Antibody variants against a Mesorhizobium ArsR-family regulator

The target is an ArsR-family transcriptional regulator from Mesorhizobium.

Target sequence: MVSYVRQRLAEIQADPALRRRPAKPLSFQKQAVVVAKFLAALAHEKRLLTCIHLMDGERTVTDLLARVGGTQHSLSQHLGMLVEMGIVESRAEGRWRYYSCKSEAAKDVIRVLDLLARNNALPAPPSGALERP

The binder is an antibody Fv, numbered sequentially along each chain.

Starting design: VH: QITLKESGPTLVKPTQTLTLTCTVSGFSLTDYGVNWIRQPPGKALEWLGVISALDGKHYNAAFMSRLTITKDNSKNQVVLTMNNMDPVDTATYYCARQEGLGPFGYFAYWGQGTLVTVSS VL: DIQMTQSPSSLSASVGDRVTITCKASQDVLVYFAWYQQKPGKAPKLLIYDASTRATGVPDRFSGSGYGTDFTFTISSLQPEDIATYFCQQTRRLPLTFGQGTKLEIK

Predicted structure:
């Protein structure tokens, strides 16, 4: 499996129509900062699982807690991080608060990572890493 | 062996409710979602909706007011209910297993399809 | 909704010919794209997923390529059993949408 980011960049460079449409690029260093902050927001097993469930539709904190596990306080902190980064949004309806995944980039990245994992294309984690909560 | 099979009535009168059952085998509905797709005679496929492995329900907006998809994981069944049928709804109805994460993906496994005719 | 537009709508070719079908998405779908074959009276059969990956058991003569909005499906050497309708699907956004199909006939 080849990195589709490299493939996408090559296709943009090779297609004049695509080059005419892209937003003004940031400097190389600023692009790395933006990407790193985005990835850091997803870099926790509970936040990834939360996003996966929220890609599938709106859910309350109670429903997410039942599906993702952990404590309500830790899940609320994770949701707060995701909301701050614009990955997740919430709405109120009556006494309930519903969360959903708003970031198209997050959905696309998670789907690529799932594809890589299912094809055994990700590096094996360090010894013992999968045993930690 | 993975299989899906649609069952239900093949003739429905206008205004009546269509109920189709997809019975699956060789996989769990907690691991894979099931989609309903229809094909009017001689026309393109239309995606109706999905019930995902994670229990999310998603419907095509064109049918959303008339359409319900439910499942029973223990019975290996997914049920399509479509209210207020019209002759334009005459089509072959398929169920297909979701290949992909969440409500998105492609369809490697399809039922054989069932032709539903809506007429007086 | 992401509209899928196939070209051509029908095609006639001889055994051994190289056949090319194109599909254009109205919005960027990255690699979230599939190709199907459907013979009369049968359910669709998946040929290509993720734009370029052949499904299990699909002969090497079938291939797909593309990224973003412009996708190509190719049969490198047409066989008599390839008479069918071929159609594309985007899998990036709901509603999932299909192309109108390309009917392939053999001369």
């Amino acid at each position: 499996m080849v990195s589709y980011v490299r493939q996408r960049l090559a296709e943009i460079q090779a297609d004049p129509a695509l080059r005419r449409r892209p937003a003004k690029p940031l400097s190389f260093q600023k692009q790395a900062v933006v990407v790193a902050k985005f990835l850091a927001a997803l870099a926790h097993e509970k936040r990834l699982l939360t996003c996966i469930h929220l890609m599938d539709g709106e859910r309350t904190v109670t429903d997410l807690l039942a599906r993702v596990g952990g404590t309500q306080h830790s899940l609320s902190q994770h949701l707060g991080m995701l909301v701050e980064m614009g990955i997740v949004e919430s709405r109120a309806e009556g006494r309930w608060r519903y969360y959903s995944c708003k970031s198209e980039a997050a959905k696309d990245v998670i789907r690529v990572l799932d594809l890589l994992a299912r094809n055994n294309a990700l590096p094996a984690p360090p010894s013992g890493a999968l045993e930690r909560p | 062996q993975i299989t899906l099979k649609e069952s239900g009535p093949t003739l429905v009168k206008p205004t009546q409710t269509l109920t189709l059952t997809c019975t699956v085998s060789g996989f769990s509905l907690t691991d894979y979602g099931v989609n309903w797709i229809r094909q009017p005679p001689g026309k393109a496929l239309e995606w109706l909706g999905v019930i995902s492995a994670l229990d999310g329900k998603h419907y095509n907006a064109a049918f959303m007011s008339r359409l319900t998809i439910t499942k029973d994981n223990s019975k290996n069944q997914v049920v399509l209910t479509m209210n207020n049928m019209d002759p334009v709804d005459t089509a072959t109805y398929y169920c297909a297993r979701q290949e992909g994460l969440g409500p998105f993906g492609y369809f490697a496994y399809w039922g054989q399809g069932t032709l539903v005719t809506v007429s007086s | 909704d992401i509209q899928m537009t196939q070209s051509p709508s029908s095609l006639s070719a001889s055994v051994g010919d190289r056949v090319t079908i194109t599909c254009k998405a109205s919005q960027d779908v990255l690699v979230y794209f599939a190709w199907y074959q459907q013979k009369p009276g049968k359910a669709p059969k998946l040929l290509i997923y993720d734009a370029s990956t052949r499904a299990t058991g699909v002969p090497d003569r079938f291939s797909g390529s593309g990224y973003g909005t412009d996708f190509t499906f190719t049969i490198s050497s047409l066989q008599p059993e390839d008479i069918a309708t071929y159609f594309c699907q985007q899998t990036r956004r709901l509603p999932l949408t299909f192309g109108q199909g390309t009917k392939l006939e053999i001369k």

The site is mostly helical and covers two stretches of the target, Ile52 to Arg67 and Glu104 to Arg118, both mixing charged and hydrophobic side chains. All structures and binding outcomes here come from a predictive model, and none is measured. Each mutant is compared with the reference, the best design up to that point.

1. What happens on changing heavy-chain leucine 54 to tyrosine and light-chain arginine 93 to lysine? Prediction: The mutant is predicted to bind worse. In the reference, Leu54 in CDR-H2 rests against target Ile52, His53 and Asp56, while Arg93 in CDR-L3 forms salt bridges with target Glu104 and Asp108. The mutant cannot be placed reliably, and neither change can be blamed alone.

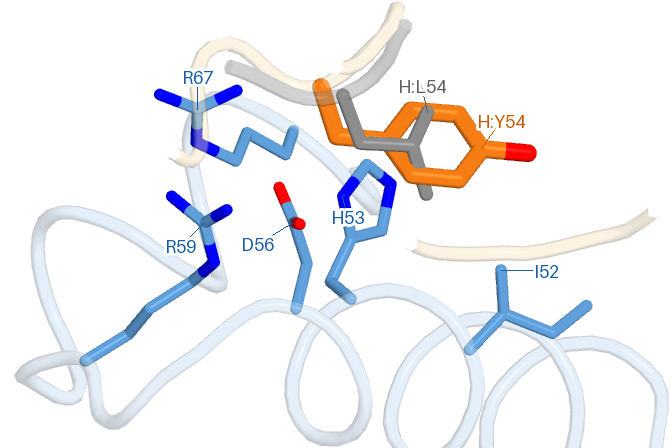
Heavy-chain leucine 54 (gray) to tyrosine (orange), with target Ile52, His53, Asp56, Arg59 and Arg67 (blue). Each close-up shows one of several predicted models, with close polar atoms joined by dashes; some don't hold up in repeat predictions, and the text doesn't count them.

2. What is the effect of light-chain aspartate 28 to arginine, in CDR-L1? Prediction: The change is predicted to be neutral and is not kept. Neither residue makes lasting contact with the target, which probably explains why reversing the charge matters little.

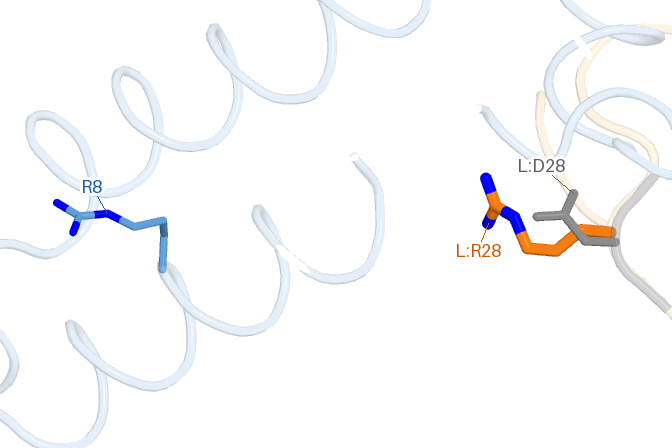
Light-chain aspartate 28 to arginine, with target Arg8.

3. How does heavy-chain proline 103 to phenylalanine, in CDR-H3, fare? Prediction: It is predicted to diminish binding. Pro103 only grazes target Met55 and Asp56, and the mutant's binding arrangement is uncertain. Proline restricts the backbone, so its value may lie in shaping the loop.

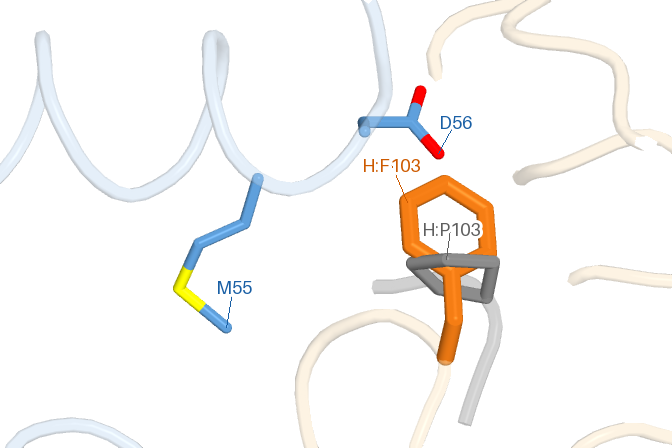
Heavy-chain proline 103 to phenylalanine, overlaid on the reference pose, with target Met55 and Asp56.

4. What follows from heavy-chain aspartate 55 to serine, in CDR-H2? Prediction: This is predicted to destabilize the complex. Asp55 forms a salt bridge with target Arg67, which uncharged serine cannot do. That loss may contribute, but there is no dependable mutant structure to check it against.

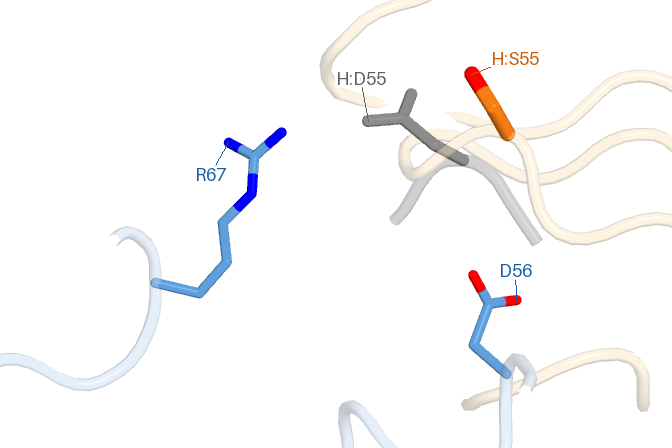
Heavy-chain aspartate 55 to serine, with target Asp56 and Arg67.

5. What about heavy-chain histidine 58 to serine, in the same loop? Prediction: The mutant is predicted to bind more weakly. His58 hydrogen-bonds to the backbone of target Asp56. Serine may be too short to reach, though the model settles on no clear pose.

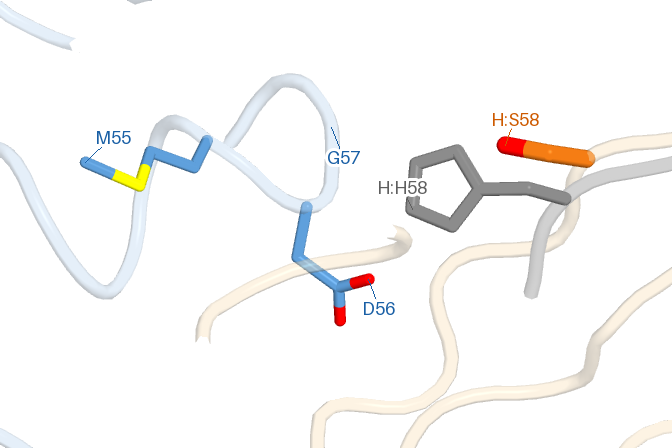
Heavy-chain histidine 58 to serine, with target Met55, Asp56 and Gly57.

6. What results from pairing heavy-chain alanine 53 to lysine with light-chain tyrosine 32 to phenylalanine? Prediction: The pair is predicted to boost binding, and this mutant becomes the reference. Position 53 in CDR-H2 has no stable target contact before or after. In CDR-L1, Phe32 gives up tyrosine's hydrogen bond to the target Asp108 backbone, still packs against target Asp108 and Arg111, and adds Val112, which may suit a less polar ring. Heavy-chain Leu54 and Asp55 lose their polar links to target Arg67, so those appear dispensable here. Neither change can be credited separately.

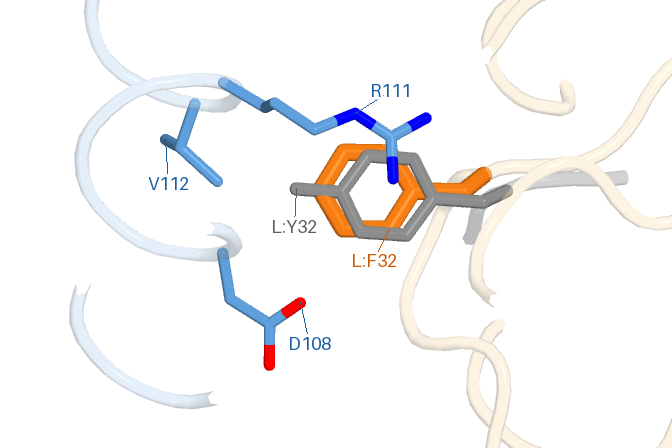
Light-chain tyrosine 32 to phenylalanine, with target Asp108, Arg111 and Val112.

7. How do light-chain leucine 30 to isoleucine and light-chain tyrosine 49 to leucine fare together? Prediction: The mutant is predicted to bind about as well, and the reference stays. Either isomer at position 30 in CDR-L1 lies against target Asp108, while framework position 49 just brushes target Arg118 in both designs.

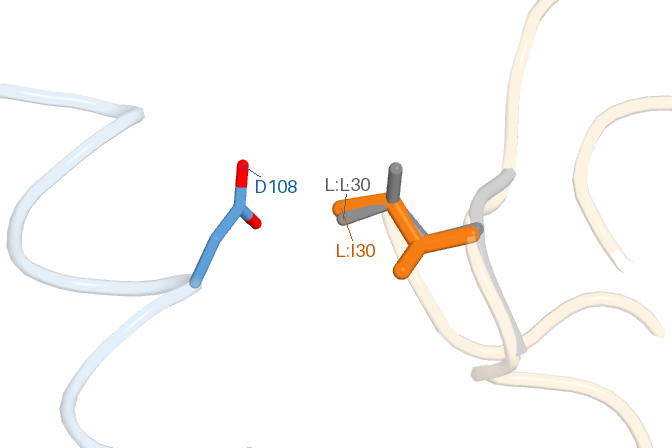
Light-chain leucine 30 to isoleucine, with target Asp108.

8. What if heavy-chain leucine 54 to tyrosine accompanies heavy-chain leucine 101 to lysine? Prediction: The combination is predicted to be deleterious. Tyr54 retains leucine's contacts and adds a hydrogen bond to target His53 and packing against target Arg59. Lys101 in CDR-H3 gains a salt bridge with target Asp114 but loses leucine's packing against target Ile110 and Arg111. Heavy-chain His58 also loses its hydrogen bond. The new polar contacts may not repay these losses, though each change's share is unknown.

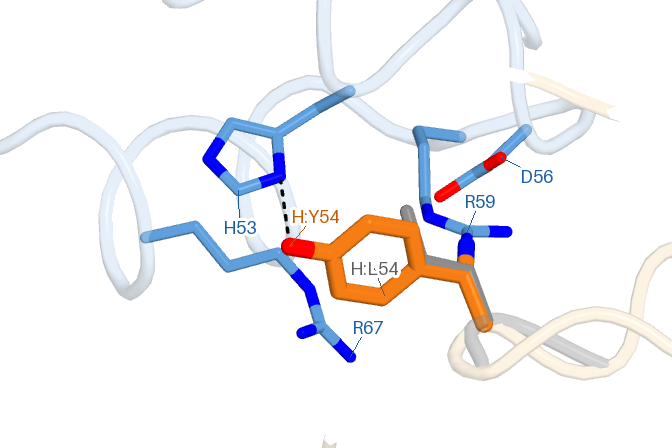
Heavy-chain leucine 54 to tyrosine, the reference overlaid on the mutant pose, with target His53, Asp56, Arg59 and Arg67.

9. What does heavy-chain proline 103 to tryptophan do? Prediction: It is predicted to diminish binding. Tryptophan packs against target Asp56, which proline only skims, but heavy-chain Leu54 loses its packing with target His53 and its hydrogen bond to target Arg59. The heavy-chain His58 hydrogen bond goes too, suggesting that the large ring unsettles CDR-H2.

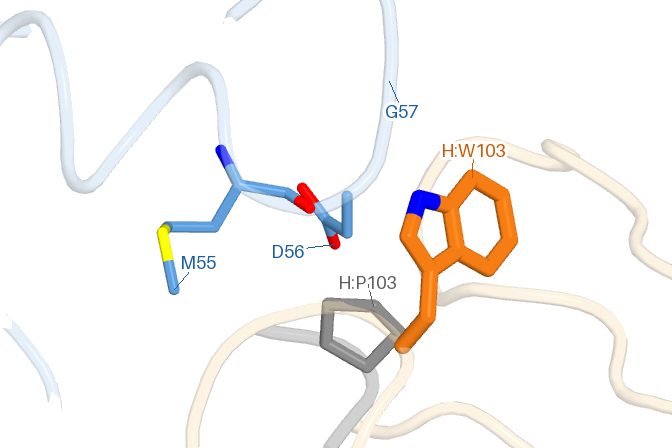
Heavy-chain proline 103 to tryptophan, with target Met55, Asp56 and Gly57.

10. What is the effect of light-chain threonine 91 to asparagine, in CDR-L3? Prediction: The mutant is predicted to bind more tightly and becomes the reference. Asn91 keeps the backbone hydrogen bond to target Arg111 but lacks threonine's side-chain bond, and light-chain Arg93 now lies near the like charge of that arginine. These contacts do not explain the gain.

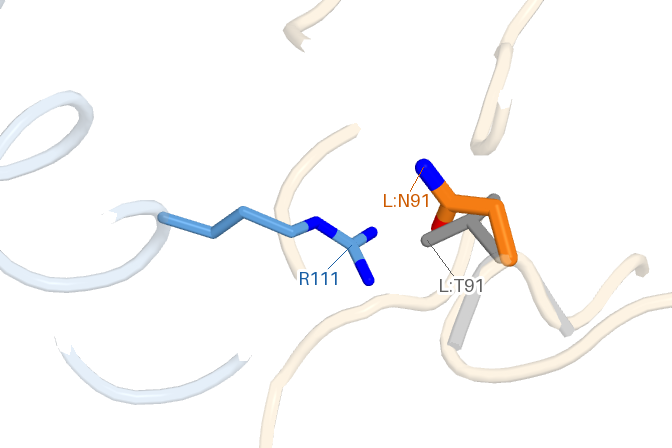
Light-chain threonine 91 to asparagine, with target Arg111.

11. What comes of heavy-chain phenylalanine 104 to aspartate with light-chain arginine 93 to asparagine? Prediction: Together they are predicted to destabilize the complex greatly. Phe104 in CDR-H3 packs against target Lys107 and Arg111, whereas aspartate makes a salt bridge and a backbone hydrogen bond with the latter. Asn93 forfeits the salt bridges to target Glu104 and Asp108, and CDR-H2 contacts rearrange. Losing both aromatic packing and charge pairing probably outweighs the new bonds.

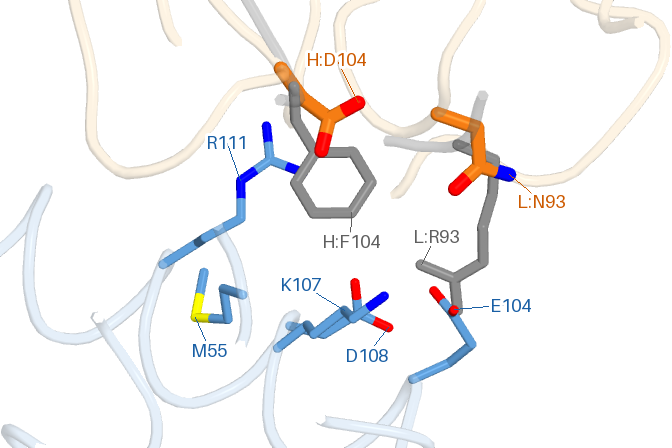
Heavy-chain phenylalanine 104 to aspartate and light-chain arginine 93 to asparagine, with target Met55, Glu104, Lys107, Asp108 and Arg111.

12. How does heavy-chain glycine 105 to arginine, in CDR-H3, fare? Prediction: This mutant is predicted to bind far worse. Neither residue touches the target consistently, but heavy-chain Leu101 loses its packing against target Arg111. The cause may be indirect, such as a loop shape that needs glycine's small size or flexibility.

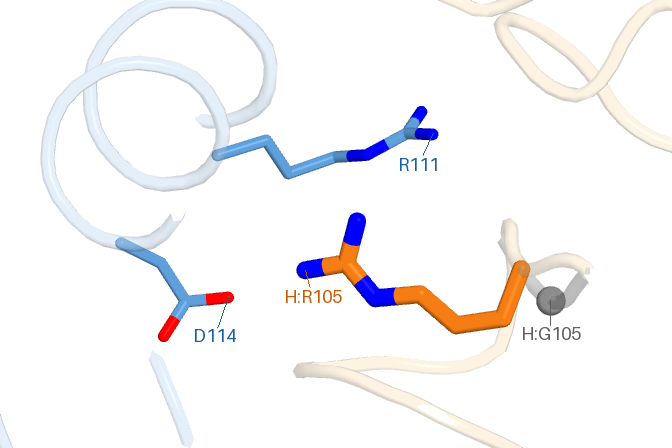
Heavy-chain glycine 105 to arginine, the reference overlaid on the mutant pose, with target Arg111 and Asp114.

13. What happens with heavy-chain tyrosine 106 to alanine plus light-chain arginine 93 to lysine? Prediction: The pair is predicted to be deleterious. Ala106 in CDR-H3 loses a glancing contact with target Arg118. Lys93, although still positive, scarcely reaches target Glu104 and makes none of arginine's salt bridges. Heavy-chain Leu101 also slips off target Arg111. The lost bridges are a plausible cause, but the changes are not separated.

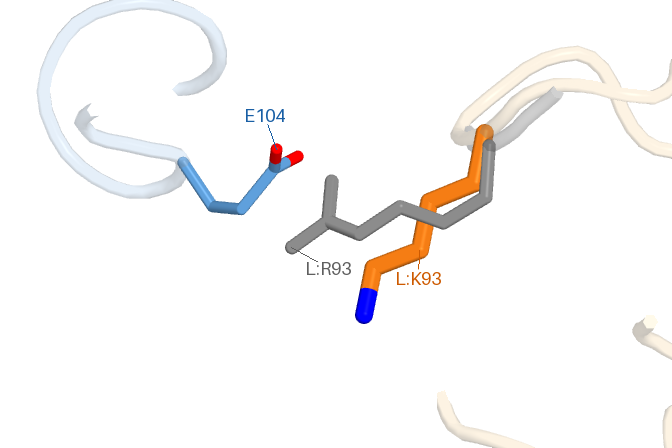
Light-chain arginine 93 to lysine, the reference overlaid on the mutant pose, with target Glu104.

14. What follows from heavy-chain serine 52 to methionine, in CDR-H2? Prediction: The change is predicted to be beneficial and is carried forward. Both residues pack against target Asp56, but with methionine the backbones of heavy-chain Leu54 and Gly56 also hydrogen-bond to it. The longer side chain may help seat the loop around that aspartate.

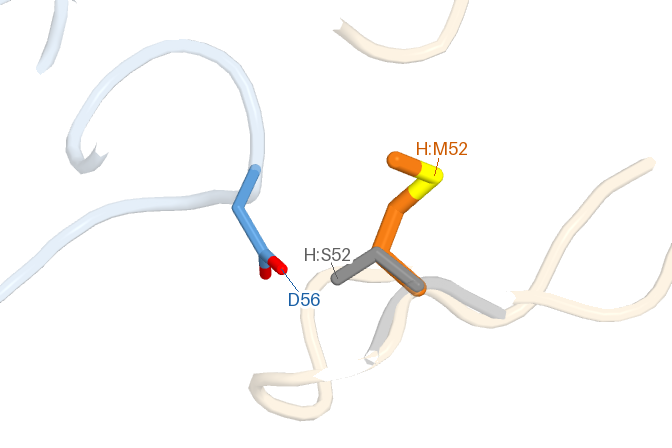
Heavy-chain serine 52 to methionine, the reference overlaid on the mutant pose, with target Asp56.

15. What does heavy-chain proline 103 to phenylalanine do in this reference? Prediction: It is predicted to diminish binding sharply. Pro103 now rests on target Met55, whereas phenylalanine leans on target Asp56. Heavy-chain Lys53 gains a salt bridge to that aspartate, but heavy-chain Leu54 loses its hold on target His53 and Asp56. As with tryptophan, bulk here seems to disturb CDR-H2.

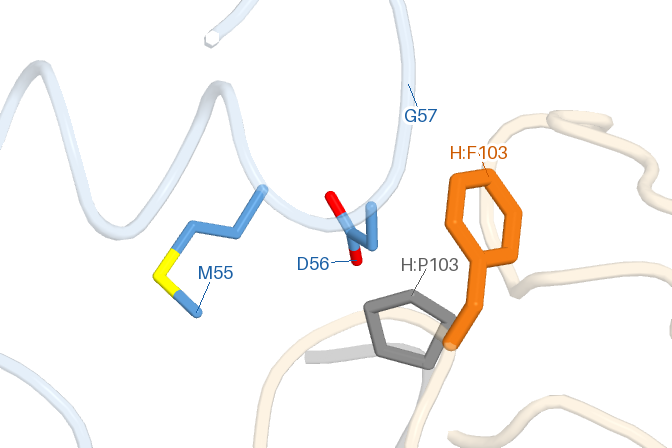
Heavy-chain proline 103 to phenylalanine, with target Met55, Asp56 and Gly57.

The best design overall is mutant 14, which is predicted to bind far better than the start and has a confidently modelled interface. It carries heavy-chain serine 52 to methionine and alanine 53 to lysine, with light-chain tyrosine 32 to phenylalanine and threonine 91 to asparagine.

Final design: VH: QITLKESGPTLVKPTQTLTLTCTVSGFSLTDYGVNWIRQPPGKALEWLGVIMKLDGKHYNAAFMSRLTITKDNSKNQVVLTMNNMDPVDTATYYCARQEGLGPFGYFAYWGQGTLVTVSS VL: DIQMTQSPSSLSASVGDRVTITCKASQDVLVFFAWYQQKPGKAPKLLIYDASTRATGVPDRFSGSGYGTDFTFTISSLQPEDIATYFCQQNRRLPLTFGQGTKLEIK

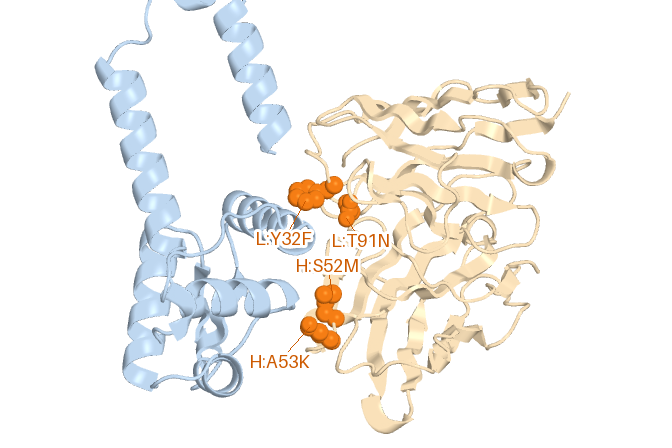
The final complex, with the target pale blue, the binder pale orange and side chains that differ from the start as orange spheres.

The predictions favor a binder that holds both stretches of the site. Around target Asp56, they favor heavy-chain Met52 and Leu54 for packing, hydrogen bonds from the CDR-H2 backbone, and heavy-chain His58 to reach the target backbone.

Around target Arg111, they favor hydrophobic side chains at heavy-chain Leu101 and Phe104 and light-chain Phe32, although each was changed only as part of a pair. Light-chain Asn91 and Arg92 add backbone hydrogen bonds to that arginine. The target's acidic patch is met by light-chain arginines, with Arg92 and Arg93 pairing with target Asp108, and Arg93 also with target Glu104.

The predictions disfavor large aromatic rings in place of heavy-chain Pro103, arginine in place of heavy-chain Gly105, and serine at heavy-chain position 55 or 58. More tentatively, from paired changes, they disfavor tyrosine at heavy-chain position 54, charged replacements for heavy-chain Leu101 or Phe104, and lysine or asparagine at light-chain position 93. In these models, a new salt bridge is a poor trade when existing packing is lost along with it.